Q: The target is the protein component of ribonuclease P from the Parcubacteria group, possibly a single domain of it, and the binder is a nanobody.

Target: MISKNRRIPRELFKPLLESRKYFNSAHFSLRIAKAETPRLTISVSKKVSKKAVVRNKIRRRVYSAVHNLMPELSDNLFLLIAKAGSENIKGQDLKDELVELLKKV

Starting nanobody: QVQLQESGGGLVQAGGSLRLSCAASGSDFYDLFMGWYRQAPGKQREFVAISFNDINSDAGSVKGRFTISRDNAKNTVYLQMNSLEPEDTAVYYCNVNVGPDDYWGQGTQVTVSA

Predicted complex (target, then binder):
């Protein structure tokens, strides 16, 4: 689980919301904007699952998978958005997908 | 495909208020970047406000006067415009972004008279 200070704070969302830099993988999409330090947040909405416990499980899996990648990330804000079906990917398959997606930046 | 319908524009005196609505159909409303842009005559389209889930942001030029909100049950985003000034006169466009897909409404005219 990555620490709160490695996540995107609300006051930094404006450039991210205005950015049109978008990348895609099987279970996630990625939106980025320039920043001074790397920050990452995962968004999981009710279109993925109406059950909060499922959405929180996806968040925990993603943050665990990216924990050791944080030092290698470029100086950007990274907003990951889970797609329908993302509850079914975990472990090394999840990590491999996220590594490949983040390399596109 | 997403279809967007703006409403709520019109003519208002300076200091007045208007509420713009943008109803979206053809997609579910989660994980959509929904927002408002405006274009005054002879100027480029400029950002006004945007919403993503429960996170909102607005341009500094309208901060404190304009408020974006959304109703996911109605697939609708709103722009409450208070303390309107003649400089706010523009065509206001609803925008929805879904990754590579970028959708624009047809625009609604807002005219603020002195």
């Amino acid at each position: 689980m990555i620490s709160k200070n490695r996540r995107i704070p609300r006051e930094l969302f404006k450039p991210l919301l205005e950015s049109r830099k978008y990348f895609n993988s099987a279970h996630f999409s990625l939106r980025i904007a320039k920043a001074e330090t790397p920050r990452l947040t995962i968004s999981v909405s009710k279109k993925v699952s109406k059950k909060a416990v499922v959405r929180n499980k996806i968040r925990r899996r993603v943050y665990s998978a990216v924990h050791n990648l944080m030092p290698e990330l470029s100086d950007n804000l990274f907003l990951l958005i889970a797609k329908a079906g993302s509850e079914n990917i975990k472990g090394q398959d999840l990590k491999d997908e996220l590594v490949e997606l983040l390399k596109k930046v | 495909q997403v279809q967007l319908q703006e409403s709520g524009g019109g003519l208002v005196q300076a200091g007045g208020s208007l509420r713009l609505s943008c109803a979206a159909s053809g997609s579910d409303f989660y994980d959509l970047f929904m927002g408002w842009y405006r274009q005054a005559p002879g100027k480029q389209r400029e950002f006004v406000a945007i919403s993503f889930n429960d996170i909102n942001s607005d341009a500094g030029s309208v901060k404190g006067r304009f408020t974006i909100s959304r109703d996911n049950a109605k697939n609708t985003v709103y722009l409450q415009m208070n303390s309107l000034e003649p400089e706010d006169t523009a065509v206001y466009y609803c925008n929805v972004n879904v990754g590579p897909d970028d959708y624009w409404g047809q625009g609604t005219q807002v005219t603020v008279s002195a």

What is the site like?

A: It combines helix residues, including F13, L17 and E18, with strand residues such as R31, S43, L79 and I81. Loops add R20, S45 and K47. All structures and outcomes here are computed, not measured. Numbering is sequential along each chain, with no antibody scheme. Mutations are always in the nanobody, and each candidate is compared with the template, the best design so far.

Q: What does I55R/N97V/D101N do?

A: It ranks higher and becomes the template. In CDR3, V97 trades a hydrogen bond to target R31 for nonpolar contact with L17, while binder G99 bonds to R31 through its backbone. In CDR2, R55 still meets target F13 but leaves R10. N101 has no steady contact.

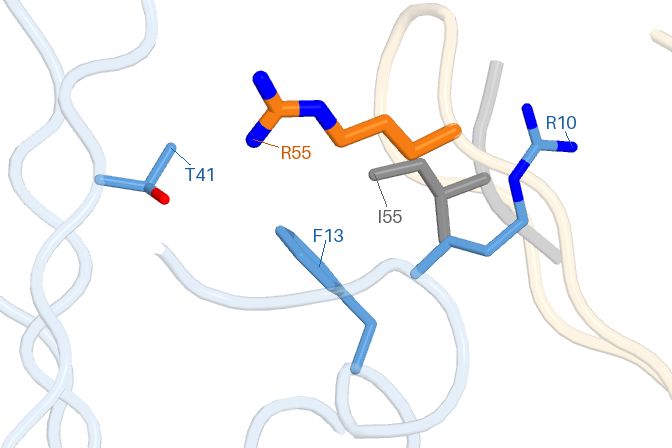
I55R beside target R10, F13 and T41, with the old side chain gray, the new one orange and target residues blue. Each close-up shows one of several predicted models, with close polar atoms joined by dashes; only those that persist from model to model count as bonds in the text.

Q: And N56T/V98L/D102R?

A: The modelled interface improves, and all three carry forward. D102 has no steady partner, whereas R102 hydrogen-bonds to the target backbone at L17, E18 and S19. Arginine's reach and hydrogen-bond donors plausibly outweigh the like charge of target R31 nearby. T56 gains a backbone hydrogen bond with target R10, while L98 makes no lasting contact.

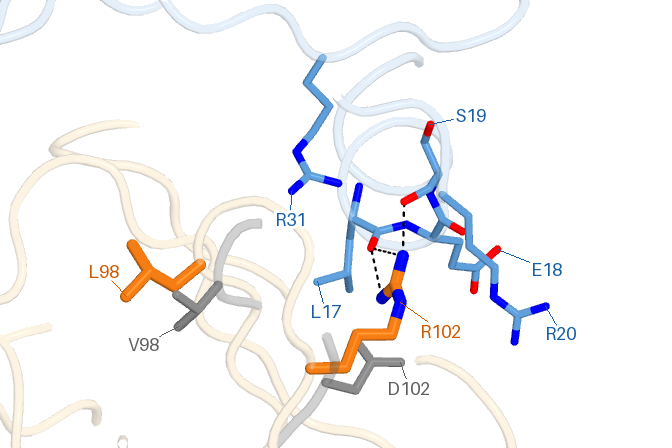
D102R and V98L with target L17, E18, S19, R20 and R31.

Q: How about Y30S/N53D?

A: It is predicted to bind worse. In CDR1, serine only grazes the target S45 to K47 stretch where tyrosine rests. D53 loses asparagine's hydrogen bond to target S43. Either loss could matter.

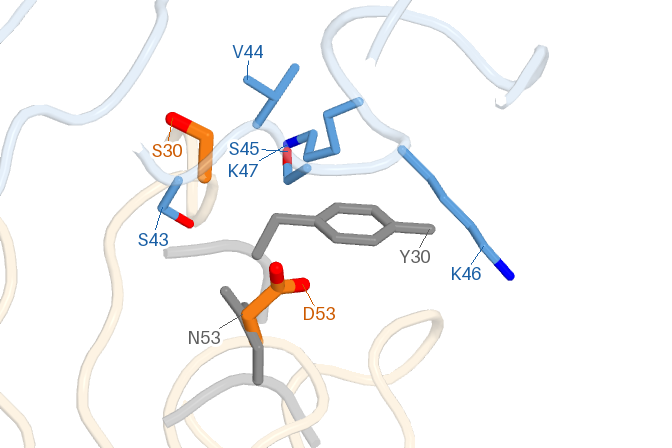
Y30S and N53D with target S43 through K47.

Q: What happens with L32S/F52Y?

A: Predicted affinity is higher, making this the template. Y52 in CDR2 stays against target I8 and L79, leaves F13 and adds a hydrogen bond to S43. A hydroxyl-bearing ring seems suited to this partly polar patch, although S32, without steady contact, could contribute indirectly. Binder D28 also gains a salt bridge to target K47.

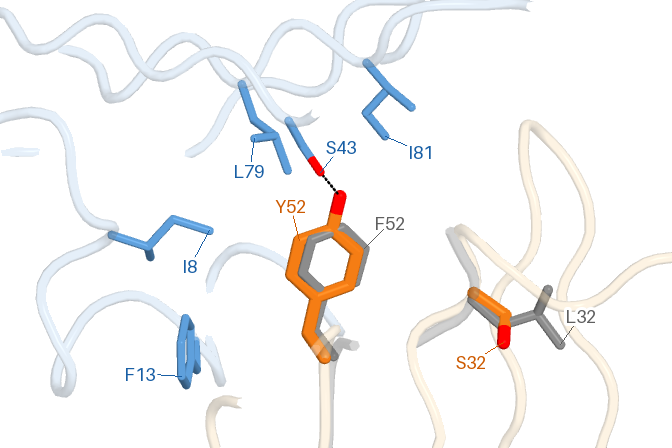
F52Y and L32S with target I8, F13, S43 and L79.

Q: What about D31S/T56R/R102G?

A: It ranks far lower, and the model cannot place it reliably. The mutations remove the D31 side chain, which hydrogen-bonds to target S45, and the arginine that holds the target backbone. Those losses are plausible causes, but T56R may share the blame.

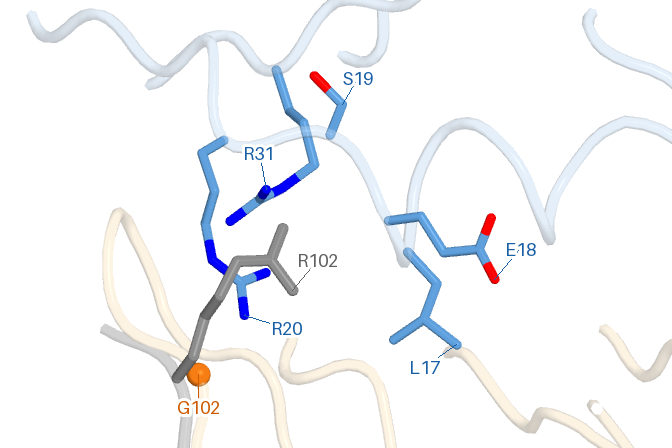
R102G with target L17 through R20 and R31.

Q: And D31Q/R102N?

A: By the model, it is far less likely to bind, and no dependable pose emerges. Both replacements can form hydrogen bonds, so length or charge probably matters at one or both positions.

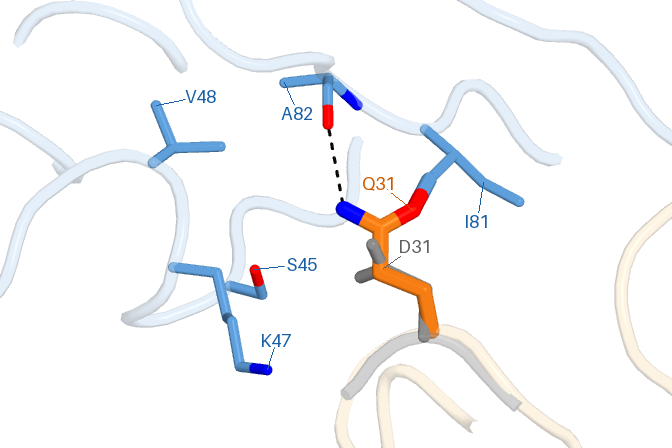
D31Q with target S45, K47 and I81.

Q: How does D31R/Y52H/V97L fare?

A: Predicted affinity is far lower, with no settled pose. R31 on the binder would bring positive charge near target K47, and the other mutations alter the side chains facing target S43 and L17. Their effects cannot be separated.

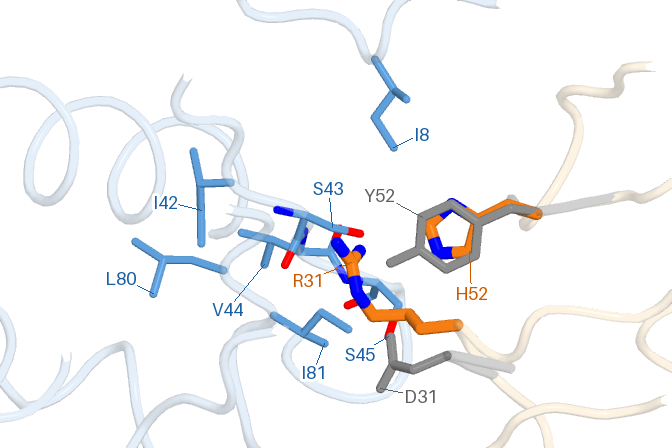
D31R and Y52H overlaid on the template's pose, near target I8, S43, S45 and I81.

Q: What of V97W/P100F/R102F?

A: It ranks far lower and has no trustworthy placement. Bulky rings may crowd target L17 and Y22, where valine and proline sit in the template, and phenylalanine cannot supply arginine's hydrogen bonds.

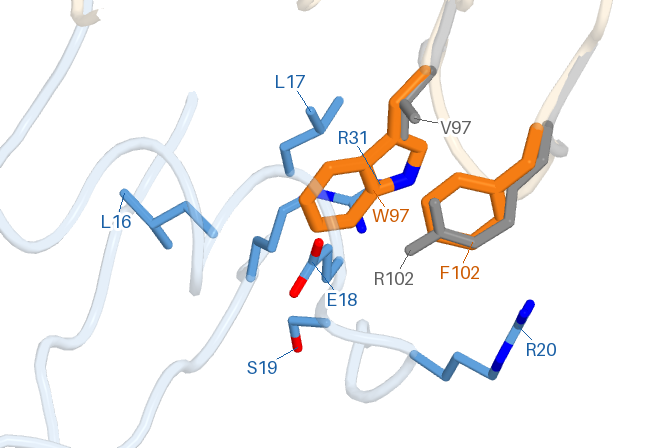
R102F and V97W overlaid on the template's pose, near target L16 through R20 and R31.

Q: And R55F/R102S?

A: The modelled interface deteriorates sharply. F55 lies against target R10 and F13 but lacks arginine's hydrogen bond to the I8 backbone. S102 has no steady contact, and binder T56 loses its bond to target R10. The new packing apparently cannot compensate.

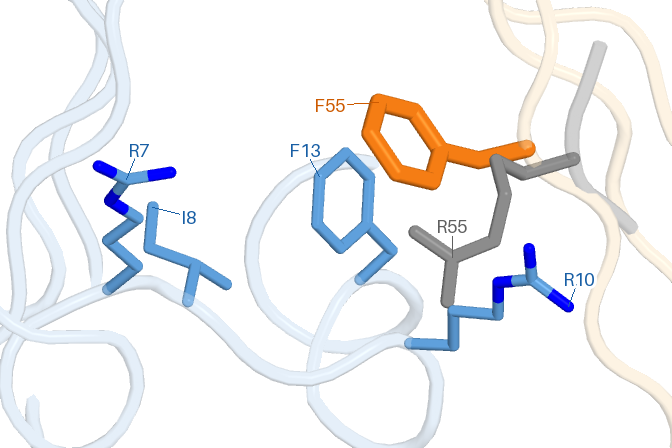
R55F with target R7, I8, R10 and F13.

Q: What does G99V/R102M give?

A: It is predicted to bind far worse, and its position is uncertain. Methionine is long but lacks arginine's donors. Valine may also restrict the backbone shape that lets G99 bond to target R31.

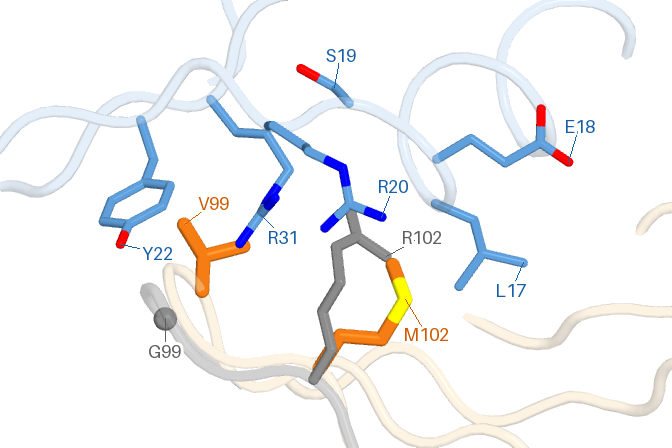
R102M and G99V overlaid on the template's pose, near target L17 through R20, Y22 and R31.

Q: How about R55E/R102D?

A: It ranks far lower. Acids might seem suited to the nearby target arginines, yet E55 keeps only the contact with target F13, and D102 merely brushes target R20. Both lose their bonds to the target backbone, which appear to matter more than matching charges.

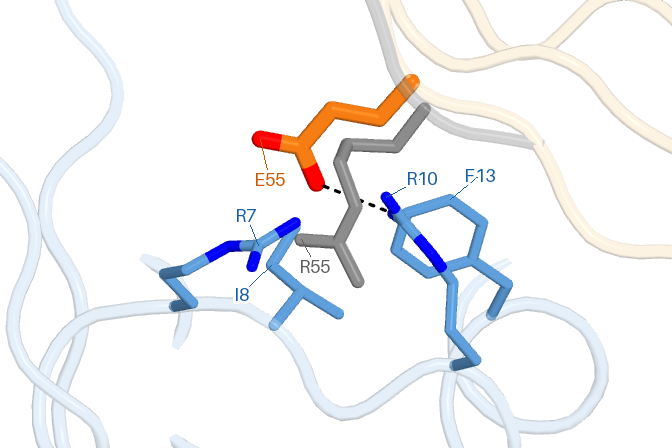
R55E with target R7, I8, R10 and F13.

Q: And D28S/V97I?

A: Predicted affinity is much lower. S28 gives up the salt bridge to target K47, I97 still meets target L17, and binder T56 loses its bond to target R10. These changes do not clearly explain so large a drop.

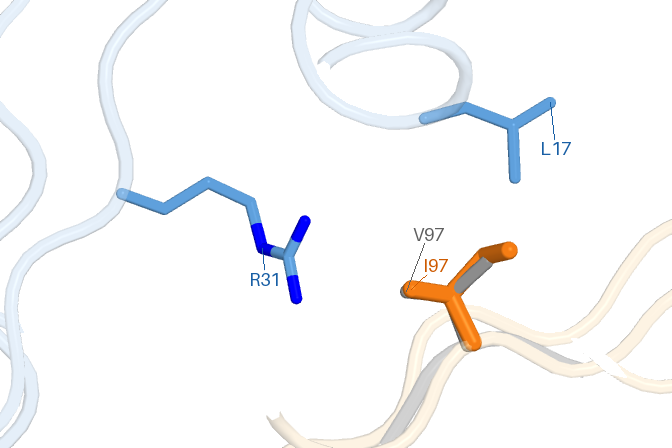
V97I with target L17 and R31.

Q: What happens with I50A/Y52F/G99H?

A: The modelled interface deteriorates greatly. A50 in CDR2 loses target F13 and scarcely reaches L17, suggesting an underfilled hydrophobic patch. F52 cannot hydrogen-bond to target S43. H99 touches target Y22 and S29 but loses the backbone bond to R31.

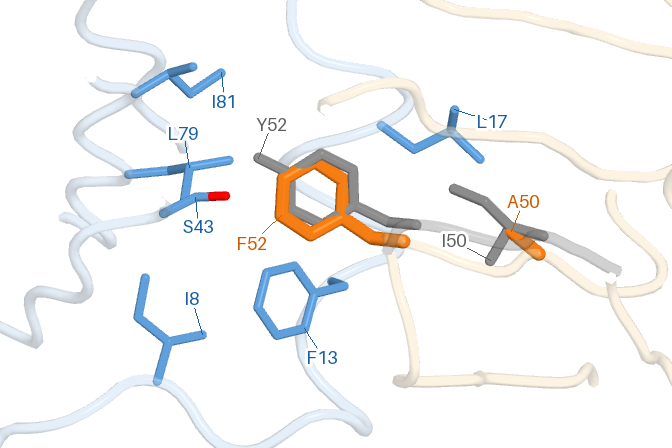
Y52F and I50A with target F13, L17, S43 and L79.

Q: What about Y30S/S57D/R102E?

A: The model finds it far less likely to bind and gives no reliable pose. Binder S57 bonds to the target R10 backbone and sits against F13, where a carboxylate may fit poorly. E102 cannot donate hydrogen bonds as arginine does.

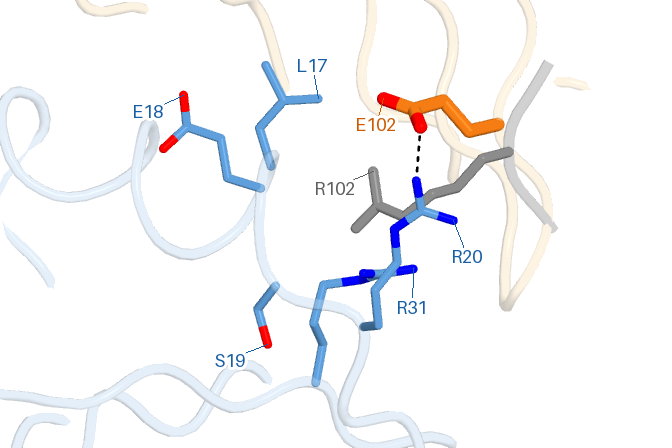
R102E with target L17 through R20 and R31.

Q: And F29D/S57A/R102D?

A: It ranks far lower, and the pose shifts. D102 forms a salt bridge with target R20 in place of the backbone bonds. A57 loses its bond to target R10 and lies against K14 and L17, while D29 only skims target K47. Binder Y37 also loses its hydrogen bond to target E18.

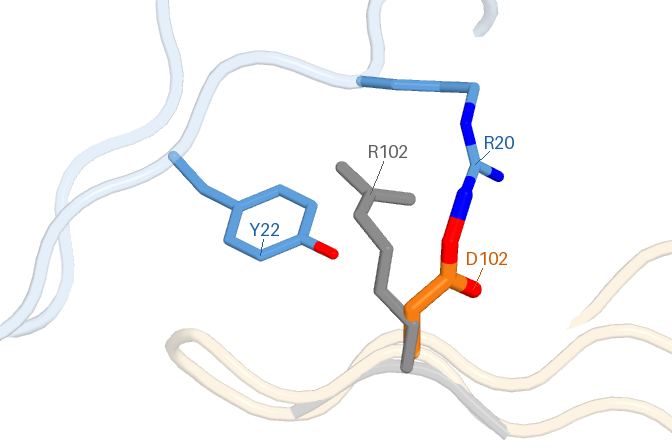
R102D near target R20 and Y22, with the template overlaid on the new pose.

Q: How does Y30V/F33E/R102V do?

A: It is predicted to bind much worse, with no credible pose. Binder F33 nestles among target L16, L17, R31 and L79, a largely nonpolar setting where burying glutamate is probably costly. The valines also remove the ring beside target K47 and arginine's hydrogen bonds.

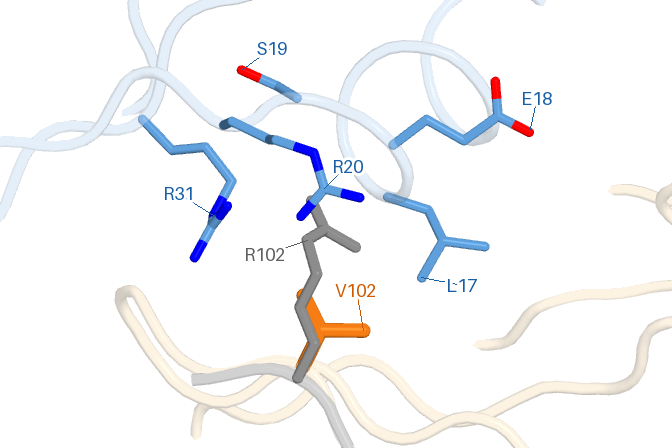
R102V overlaid on the template's pose, near target L17 through R20 and R31.

Q: What about Y30S/N95I?

A: It ranks higher and becomes the template. I95 in CDR3 settles against target L17, which asparagine hardly reaches, plausibly giving that leucine a better nonpolar partner. S30 keeps contact with target K47, whose salt bridge passes from binder D28 to D31. Tyrosine at 30 thus looks dispensable, at least alongside I95.

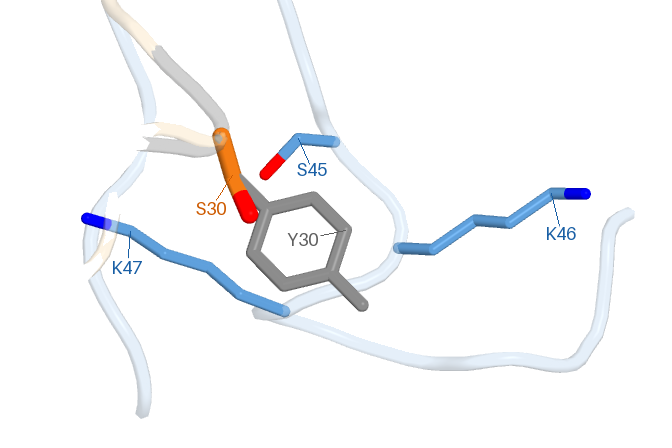
Y30S with target S45, K46 and K47.

Q: And S30Y/R102D?

A: Predicted affinity is far lower. D102 again exchanges the backbone bonds for a salt bridge, here with target R31. Y30 leans on target K46, and binder D31 loses its salt bridge to target K47.

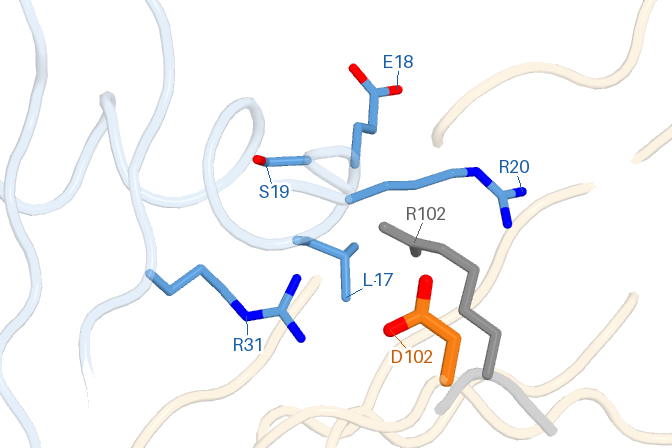
R102D with target L17 through R20 and R31.

Q: What does Y52F/R102G do?

A: The modelled interface deteriorates. F52 gains contact with target F13 and I81 but loses I8 and the hydrogen bond to S43. G102 makes no steady contact. The missing hydrogen bonds are a likely cause.

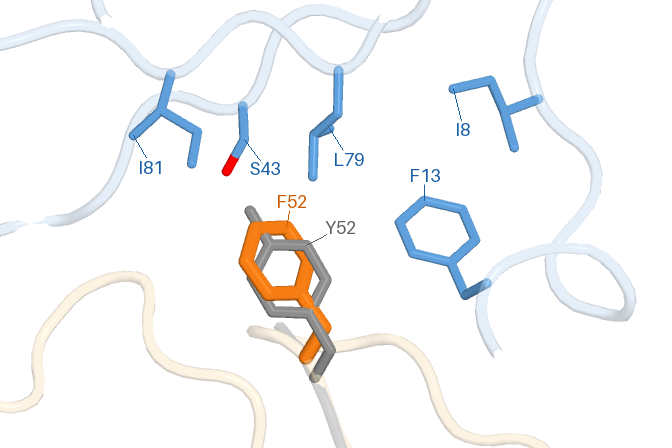
Y52F with target I8, F13, S43, L79 and I81.

Q: Which design is best overall?

A: The template that follows Y30S/N95I, which ranks far above the start. It carries Y30S/L32S/F52Y/I55R/N56T/N95I/N97V/V98L/D101N/D102R.

Its sequence: QVQLQESGGGLVQAGGSLRLSCAASGSDFSDSFMGWYRQAPGKQREFVAISYNDRTSDAGSVKGRFTISRDNAKNTVYLQMNSLEPEDTAVYYCIVVLGPNRYWGQGTQVTVSA

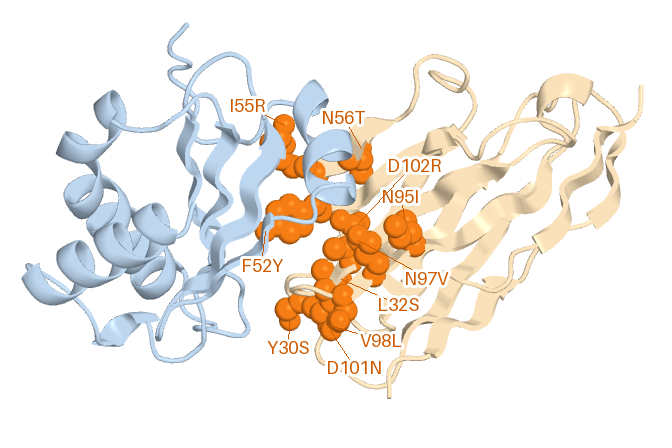
The final complex, with the target pale blue, the binder pale orange and side chains that differ from the start as orange spheres.

Q: What does this target want from a binder?

A: The predictions favor nonpolar cover for target F13, L16 and L17, supplied by binder F33, I50, I95 and V97 together with framework Y37 and F47. Around that patch they favor hydrogen bonds to the target backbone, from R102 to L17 through S19, from R55 to I8 and from S57 to R10. Binder Y52 and N53 offer polar groups to target S43, and acidic D31 pairs with target S45 and K47. In CDR3, compact G99 and P100 meet target R31 and Y22.

Mutations come in groups, so individual credit remains an inference, but every candidate that replaces R102 ranks lower. The predictions argue against adding acids simply because the target is basic, shrinking or charging the hydrophobic contacts, enlarging positions 97 and 99, and trading hydrogen bonds for extra packing.